Client: The target is the flagellar basal body rod protein FlgB, from Planctomycetota.

Target sequence: MGLLNQQFDLLTRLLAASEQRQQVISHNIANVNTPKYQRLDLKFEELLAREFESEKRGHTVTRSTPQLQHTPGLQARPDGNNVDIDMEIGQLNKNALLQQVYLQLMSTELGQMRRAMKS

Starting binder: PSPSEIAVGIFLALMVKFVNLGEDDPGFGDLTPEEKNEKDDRARQEMLRLGQAALRWADRAERAQ

A model of the two together, with the target as the first chain:
């Protein structure tokens, strides 16, 4: 508890959101043949960036939570479903790349904390 | 702002840019799946490099104070 810093807390929140996003994308894929299904996005990184900028300006802020949103502007098939399986696989891969970054940055922060403890 | 606040701002900006990659590029939709993956992976590598540099810089700057 006392060994964790603010950067590690932010990375933990980002990783948790990316894990939720994985589930959302998997749900979109599972509904590729569901009539009238509208794909969902999970947004968090922009919300967290706005929270950070607001705190930097001295405002009191509520901690952001990931937001489920339908993706606007997509063309639906005749059955009303707007899932594009190639796009979902691409989003799944992109989210996995982001998770790798969060984990590697968390490892960097842990290494810095461990070196501080050995002084 | 503290070195830690600067580093956080940098990696948040990099992450927002990464998640929006393709939405700001009119030619992105014409790329093959392989080209999209390569572009995303290159952006991931740069985000990691710059994010790590910012975090390590902030740690050194705080220790020097």
């Amino acid at each position: 508890m006392g060994l964790l810093n603010q950067q590690f807390d932010l990375l933990t929140r980002l990783l948790a959101a990316s894990e939720q996003r994985q589930q959302v994308i998997s749900h979109n894929i599972a509904n590729v043949n569901t009539p009238k299904y509208q794909r969902l996005d999970l947004k968090f990184e922009e919300l967290l960036a706005r929270e950070f900028e607001s705190e930097k300006r001295g405002h009191t802020v509520t901690r952001s939570t990931p937001q489920l949103q339908h993706t606007p502007g997509l063309q639906a098939r005749p059955d009303g479903n707007n899932v594009d399986i190639d796009m979902e696989i691409g989003q799944l891969n992109k989210n996995a790349l982001l998770q790798q970054v969060y984990l590697q940055l968390m490892s960097t922060e842990l290494g810095q904390m461990r070196r501080a403890m050995k002084s | 702002p503290s070195p830690s606040e600067i580093a956080v701002g940098i990696f948040l900006a990099l992450m927002v840019k990464f998640v929006n990659l393709g939405e700001d590029d009119p030619g992105f939709g014409d790329l093959t799946p392989e080209e999209k993956n390569e572009k995303d992976d290159r952006a991931r590598q740069e985000m990691l490099r710059l994010g790590q540099a910012a975090l390590r810089w902030a740690d050194r700057a705080e220790r020097a104070q």

Consultant: Every structure and every effect on binding described here is computed, not measured.

Client: The first step makes three edits in the binder's first helix: S4A, F18M and L21I. What happens?

Consultant: Predicted binding is much weaker, so the starting design remains the baseline. There, S4 hydrogen-bonds to target Q7, F18 rests against target K94, L97 and L98, and both F18 and L21 make backbone hydrogen bonds to K94. The variant cannot be placed reliably. Losing the serine hydroxyl or the aromatic ring could matter, but their effects cannot be separated.

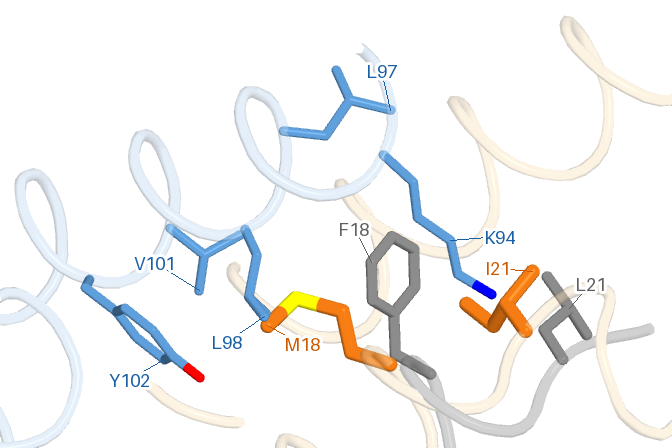
F18M and L21I, overlaid on the baseline pose near target K94, L97 and L98, with old side chains gray, new ones orange and target residues blue. Each close-up shows one of several predicted models, with close polar atoms joined by dashes; only those that persist from model to model count as bonds in the text.

Client: What about F18Y and L21K, with R56P in the second helix?

Consultant: This variant is less likely to bind, by the model, and its position is uncertain. Tyrosine adds a hydroxyl to a ring beside the target's leucines, and lysine brings positive charge near target K94. Binder R56 only grazes target T108 and Q112, but proline tends to disrupt helices. Any of these might contribute.

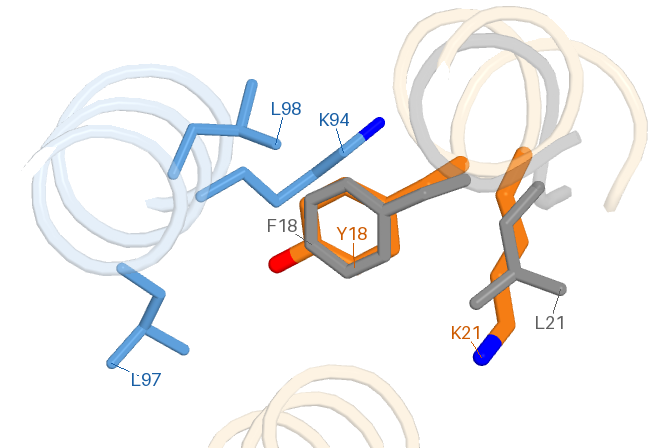
F18Y and L21K beside target K94, L97 and L98.

Client: And D41K alone, in the second helix?

Consultant: Computed binding goes down. Binder D41 only brushes target L97, and the variant has no dependable bound structure, so the contacts don't explain the cost of reversing this charge.

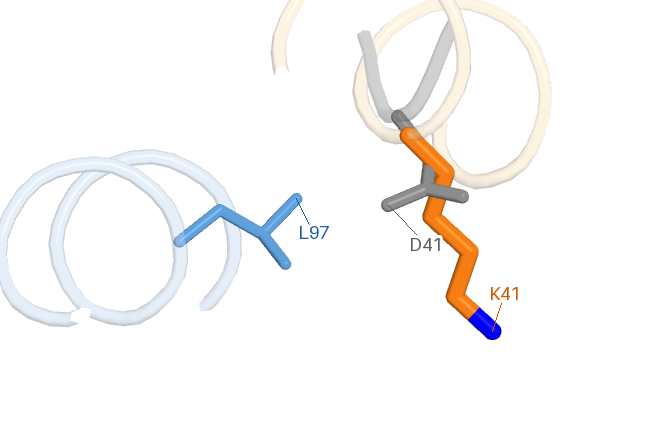
D41K beside target L97.

Client: Further along that helix, how does L55K fare?

Consultant: It is expected to reduce affinity sharply. Binder L55 nestles against target Q7 and L105, whereas the lysine variant finds no convincing fit. A likely reason is that this partly nonpolar site suits a compact hydrophobic side chain, and burying a charge there is costly.

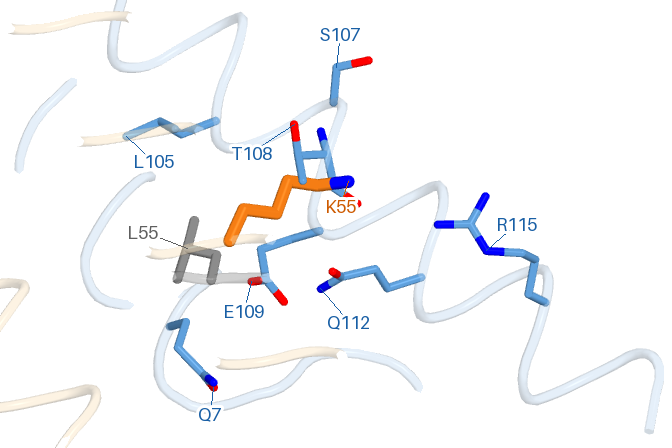
L55K overlaid on the baseline pose, near target Q7, L105, T108 and Q112.

Client: The next step combines V16A and N20S in the first helix with D41N. What comes of it?

Consultant: Predicted binding is weaker. In the baseline, V16 leans on target E46 and N20 hydrogen-bonds to it. Alanine and serine are shorter and may fail to reach, though the new contacts are unresolved and D41N could share the responsibility.

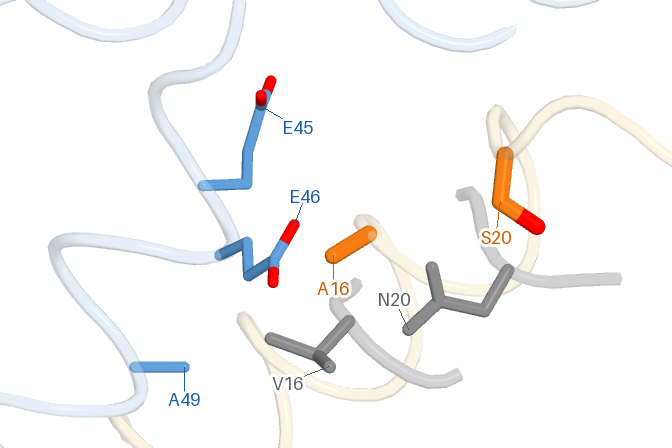
V16A and N20S near target E45, E46 and A49.

Client: What does V16L do by itself?

Consultant: Computed binding drops steeply. Valine's contact with target E46 gives way to a complex too uncertain to interpret. Leucine generally suits helices better than valine, so the trouble may be its size or shape at this spot.

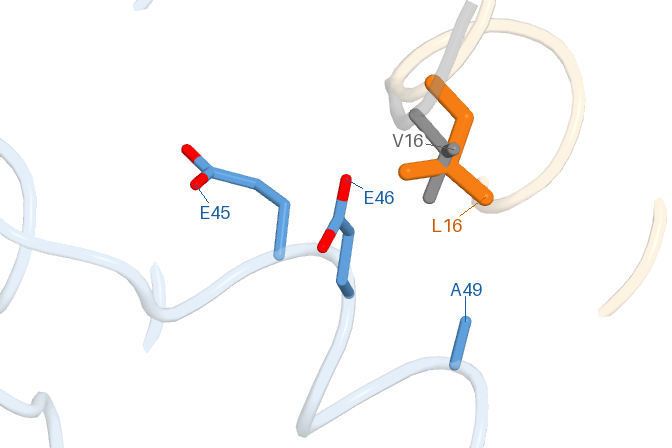
V16L facing target E45, E46 and A49.

Client: How about D40H, in the second helix?

Consultant: Predicted binding is about the same, and the edit is not kept. Binder D40 lies against target K94, while histidine lies against L97. The first helix picks up contacts with target Q6 and L10, but binder F18 loses its hold on K94 and L98. The gains and losses may cancel.

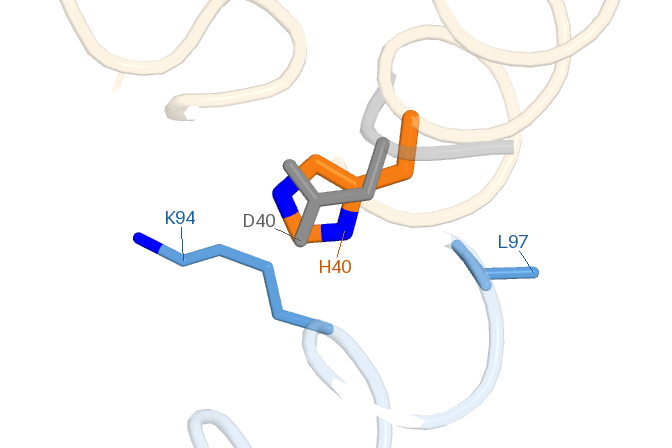
D40H with target K94 and L97.

Client: And E5M, near the start of the first helix?

Consultant: The model makes this one less likely to bind. Binder E5 has only a glancing contact with target F52, and where methionine would sit is unclear. So light a contact leaves the decline unexplained.

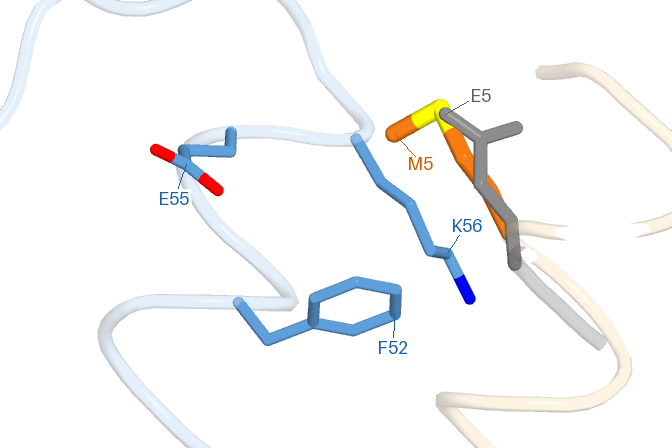
E5M near target F52, E55 and K56.

Client: Staying in that helix, what does F11I do?

Consultant: Predicted binding is much stronger, and this variant becomes the baseline. Phenylalanine meets target L11, whereas isoleucine meets L10. Binder V8 gains a contact with target Q6, L12 with target L10, and L55 with target T108, although M15 loses target L14. The smaller, branched side chain may let both helices settle more closely.

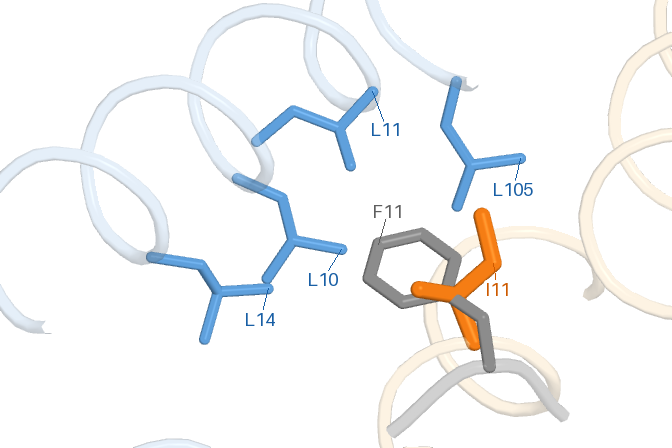
F11I among target L10, L11, L14 and L105.

Client: With F11I in place, what is the effect of L55Y?

Consultant: Computed binding falls a long way. Binder L55 now touches target Q7, L105 and T108 and makes a backbone hydrogen bond to Q112; with tyrosine, no trustworthy arrangement emerges. Together with L55K, this suggests that the site tolerates longer, polar-tipped side chains poorly.

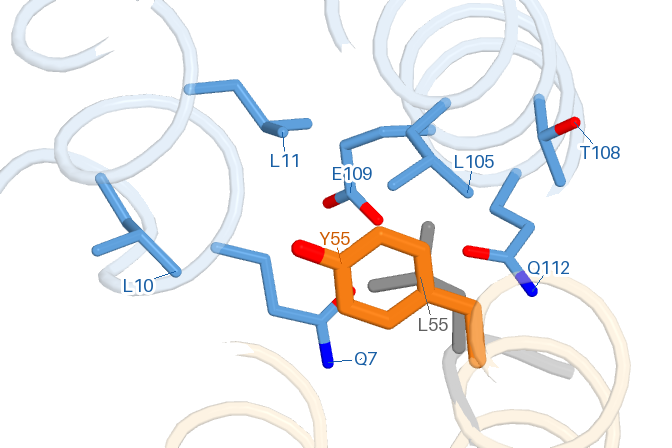
L55Y near target Q7, L105, T108 and Q112.

Client: What about V8I, F18Q and L21E together, all in the first helix?

Consultant: They are expected to reduce affinity greatly. Binder V8 fits among target Q6, Q7, L10 and F52, where isoleucine might be crowded. Glutamine removes the ring lying against target L97 and L98, and glutamate changes a residue whose link to K94 is a backbone hydrogen bond. The variant's placement is unreliable, and no single edit can be blamed.

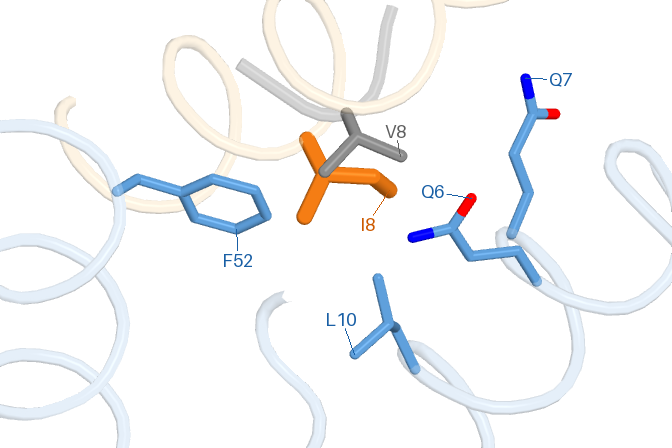
V8I among target Q6, Q7, L10 and F52.

Client: Returning to binder position 40, how does D40Y turn out?

Consultant: Computed binding goes up, so D40Y joins F11I in the baseline. Tyrosine lies against target K94, as aspartate does, while binder F18 loses its backbone hydrogen bond to K94 and its contact with L97. The broad ring may cover the lysine's hydrocarbon stretch better. Histidine, which sits against L97 instead, brings no such predicted gain.

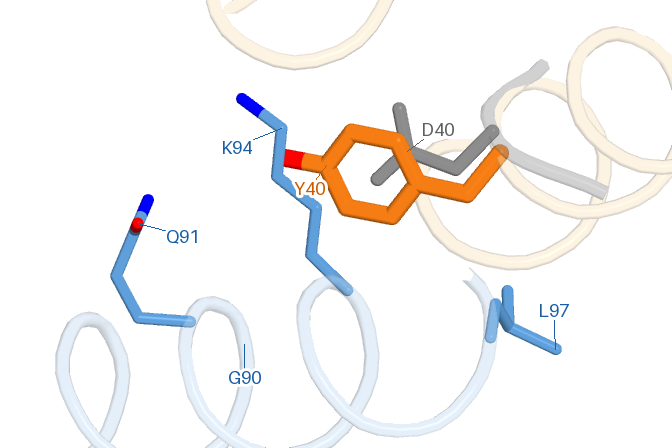
D40Y beside target G90, Q91, K94 and L97.

Client: The next step has L12I and G22D in the first helix and R44A in the second. What is the result?

Consultant: The design is more likely to bind, by the model, and all three edits are carried forward. G22 has no stable partner, but aspartate forms a salt bridge with target K94 and a hydrogen bond with Q91. Binder I12 keeps target L10, A49 and F52 while letting go of target L48. Alanine at 44 largely gives up arginine's contacts with target L97 and V101, and the binder's own L48 now reaches V101. The new charge pair is a plausible contributor, but no variant isolates it.

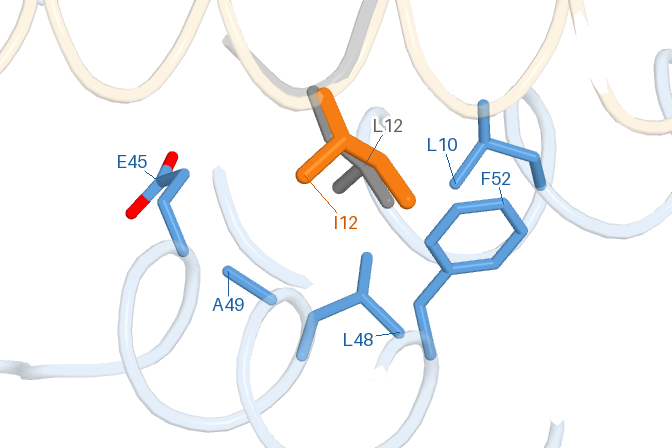
L12I among target L10, L48, A49 and F52.

Client: What happens with V8S in the first helix, plus G51W and L55R in the second?

Consultant: Predicted binding is weaker, so the baseline stands. Where glycine hardly reaches target L105, tryptophan contacts target Q7, L10, L11, Y102 and L105, hydrogen-bonding to Q7. Arginine trades leucine's packing for target L3 and L4, with a salt bridge to E109 and a hydrogen bond to Q112. However, binder S8 retains only target F52, S4 loses its bond to Q7, and I11 and I12 both lose L10. The bulky newcomers may displace the first helix, or serine may be too small and polar to anchor it.

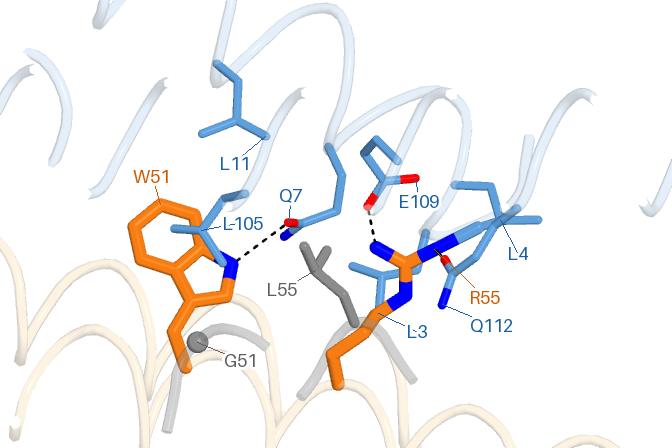
L55R and G51W near target L3, L4, Q7, L105, E109 and Q112.

Client: And M15A, midway along the first helix?

Consultant: It is expected to enhance affinity, and it enters the baseline. Just before this edit, methionine touches target L14 and E45. Alanine touches E45 and Y102, and binder M47 also gains Y102. Perhaps the small, helix-favoring residue makes room for the target's tyrosine to meet both helices.

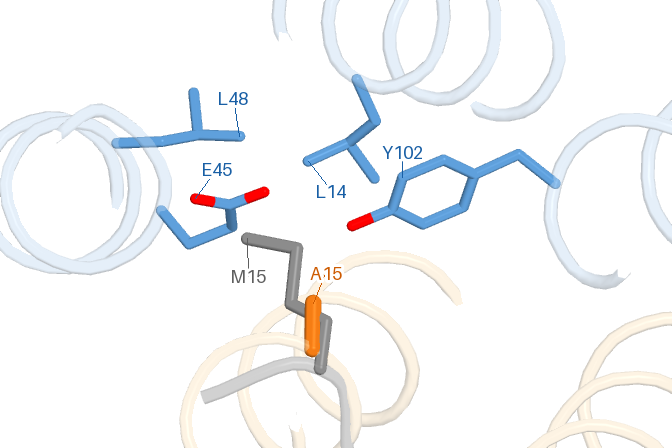
M15A near target L14, E45, L48 and Y102.

Client: What does N37Q do, in the second helix?

Consultant: Computed binding is essentially unchanged, and the baseline keeps N37. Asparagine hydrogen-bonds to target N93, whereas the longer glutamine only skims N93 and L97. Binder A44 gains a contact with L97, which may compensate, or the hydrogen bond may contribute little.

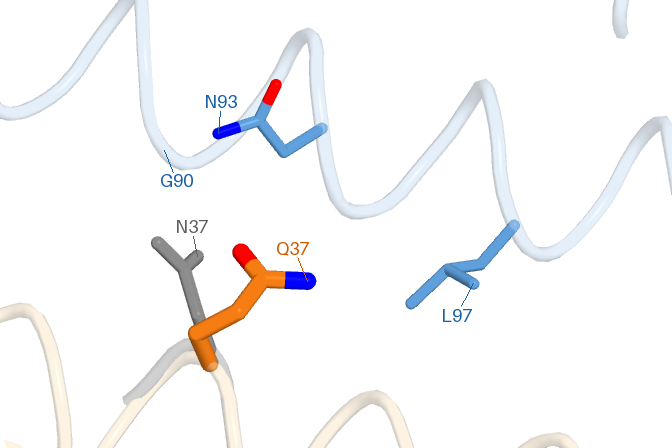
N37Q beside target G90, N93 and L97.

Client: Which design is best overall?

Consultant: The one carrying F11I, L12I, M15A, G22D, D40Y and R44A. Its predicted binding is much stronger than the starting design's, and its interface is modelled with confidence.

Its sequence: PSPSEIAVGIIIALAVKFVNLDEDDPGFGDLTPEEKNEKYDRAAQEMLRLGQAALRWADRAERAQ

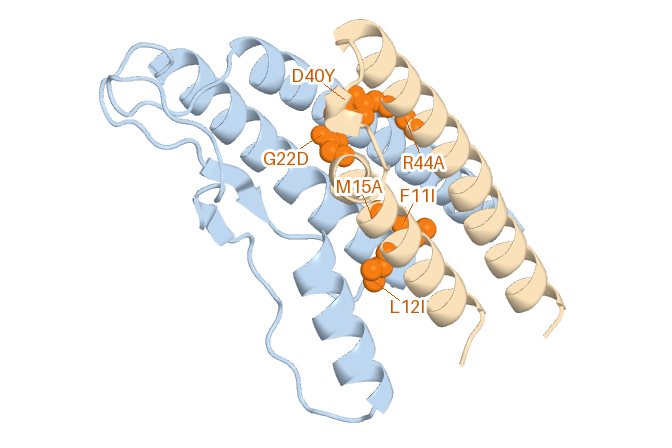
The whole final complex, with the target pale blue, the binder pale orange and side chains that differ from the start as orange spheres.

Client: So what does this target want from a binder?

Consultant: The predictions favor compact nonpolar side chains along the first helix: V8, I11 and I12 around target L10, A15 against target E45 and Y102, and V16 beside target E46. On the second helix, binder M47, L48 and L55 cover the target's stretch from L98 to T108. Single edits support isoleucine at 11, alanine at 15, valine at 16 and leucine at 55.

Around target K94 and Q91, they favor tyrosine at binder position 40, and possibly phenylalanine at 18 and aspartate at 22, whose support comes only from combined edits. Modelled polar links complete the interface, including binder S4 to target Q7, N20 to E46, Q52 to T108 and D59 to R115.

They disfavor the larger residues tried at binder positions 11, 15 and 16, lysine or tyrosine at 55, and the edits E5M and D41K, even though those two sites have little contact. Above all, they favor keeping both helices seated, since extra contacts on one need not make up for losses on the other.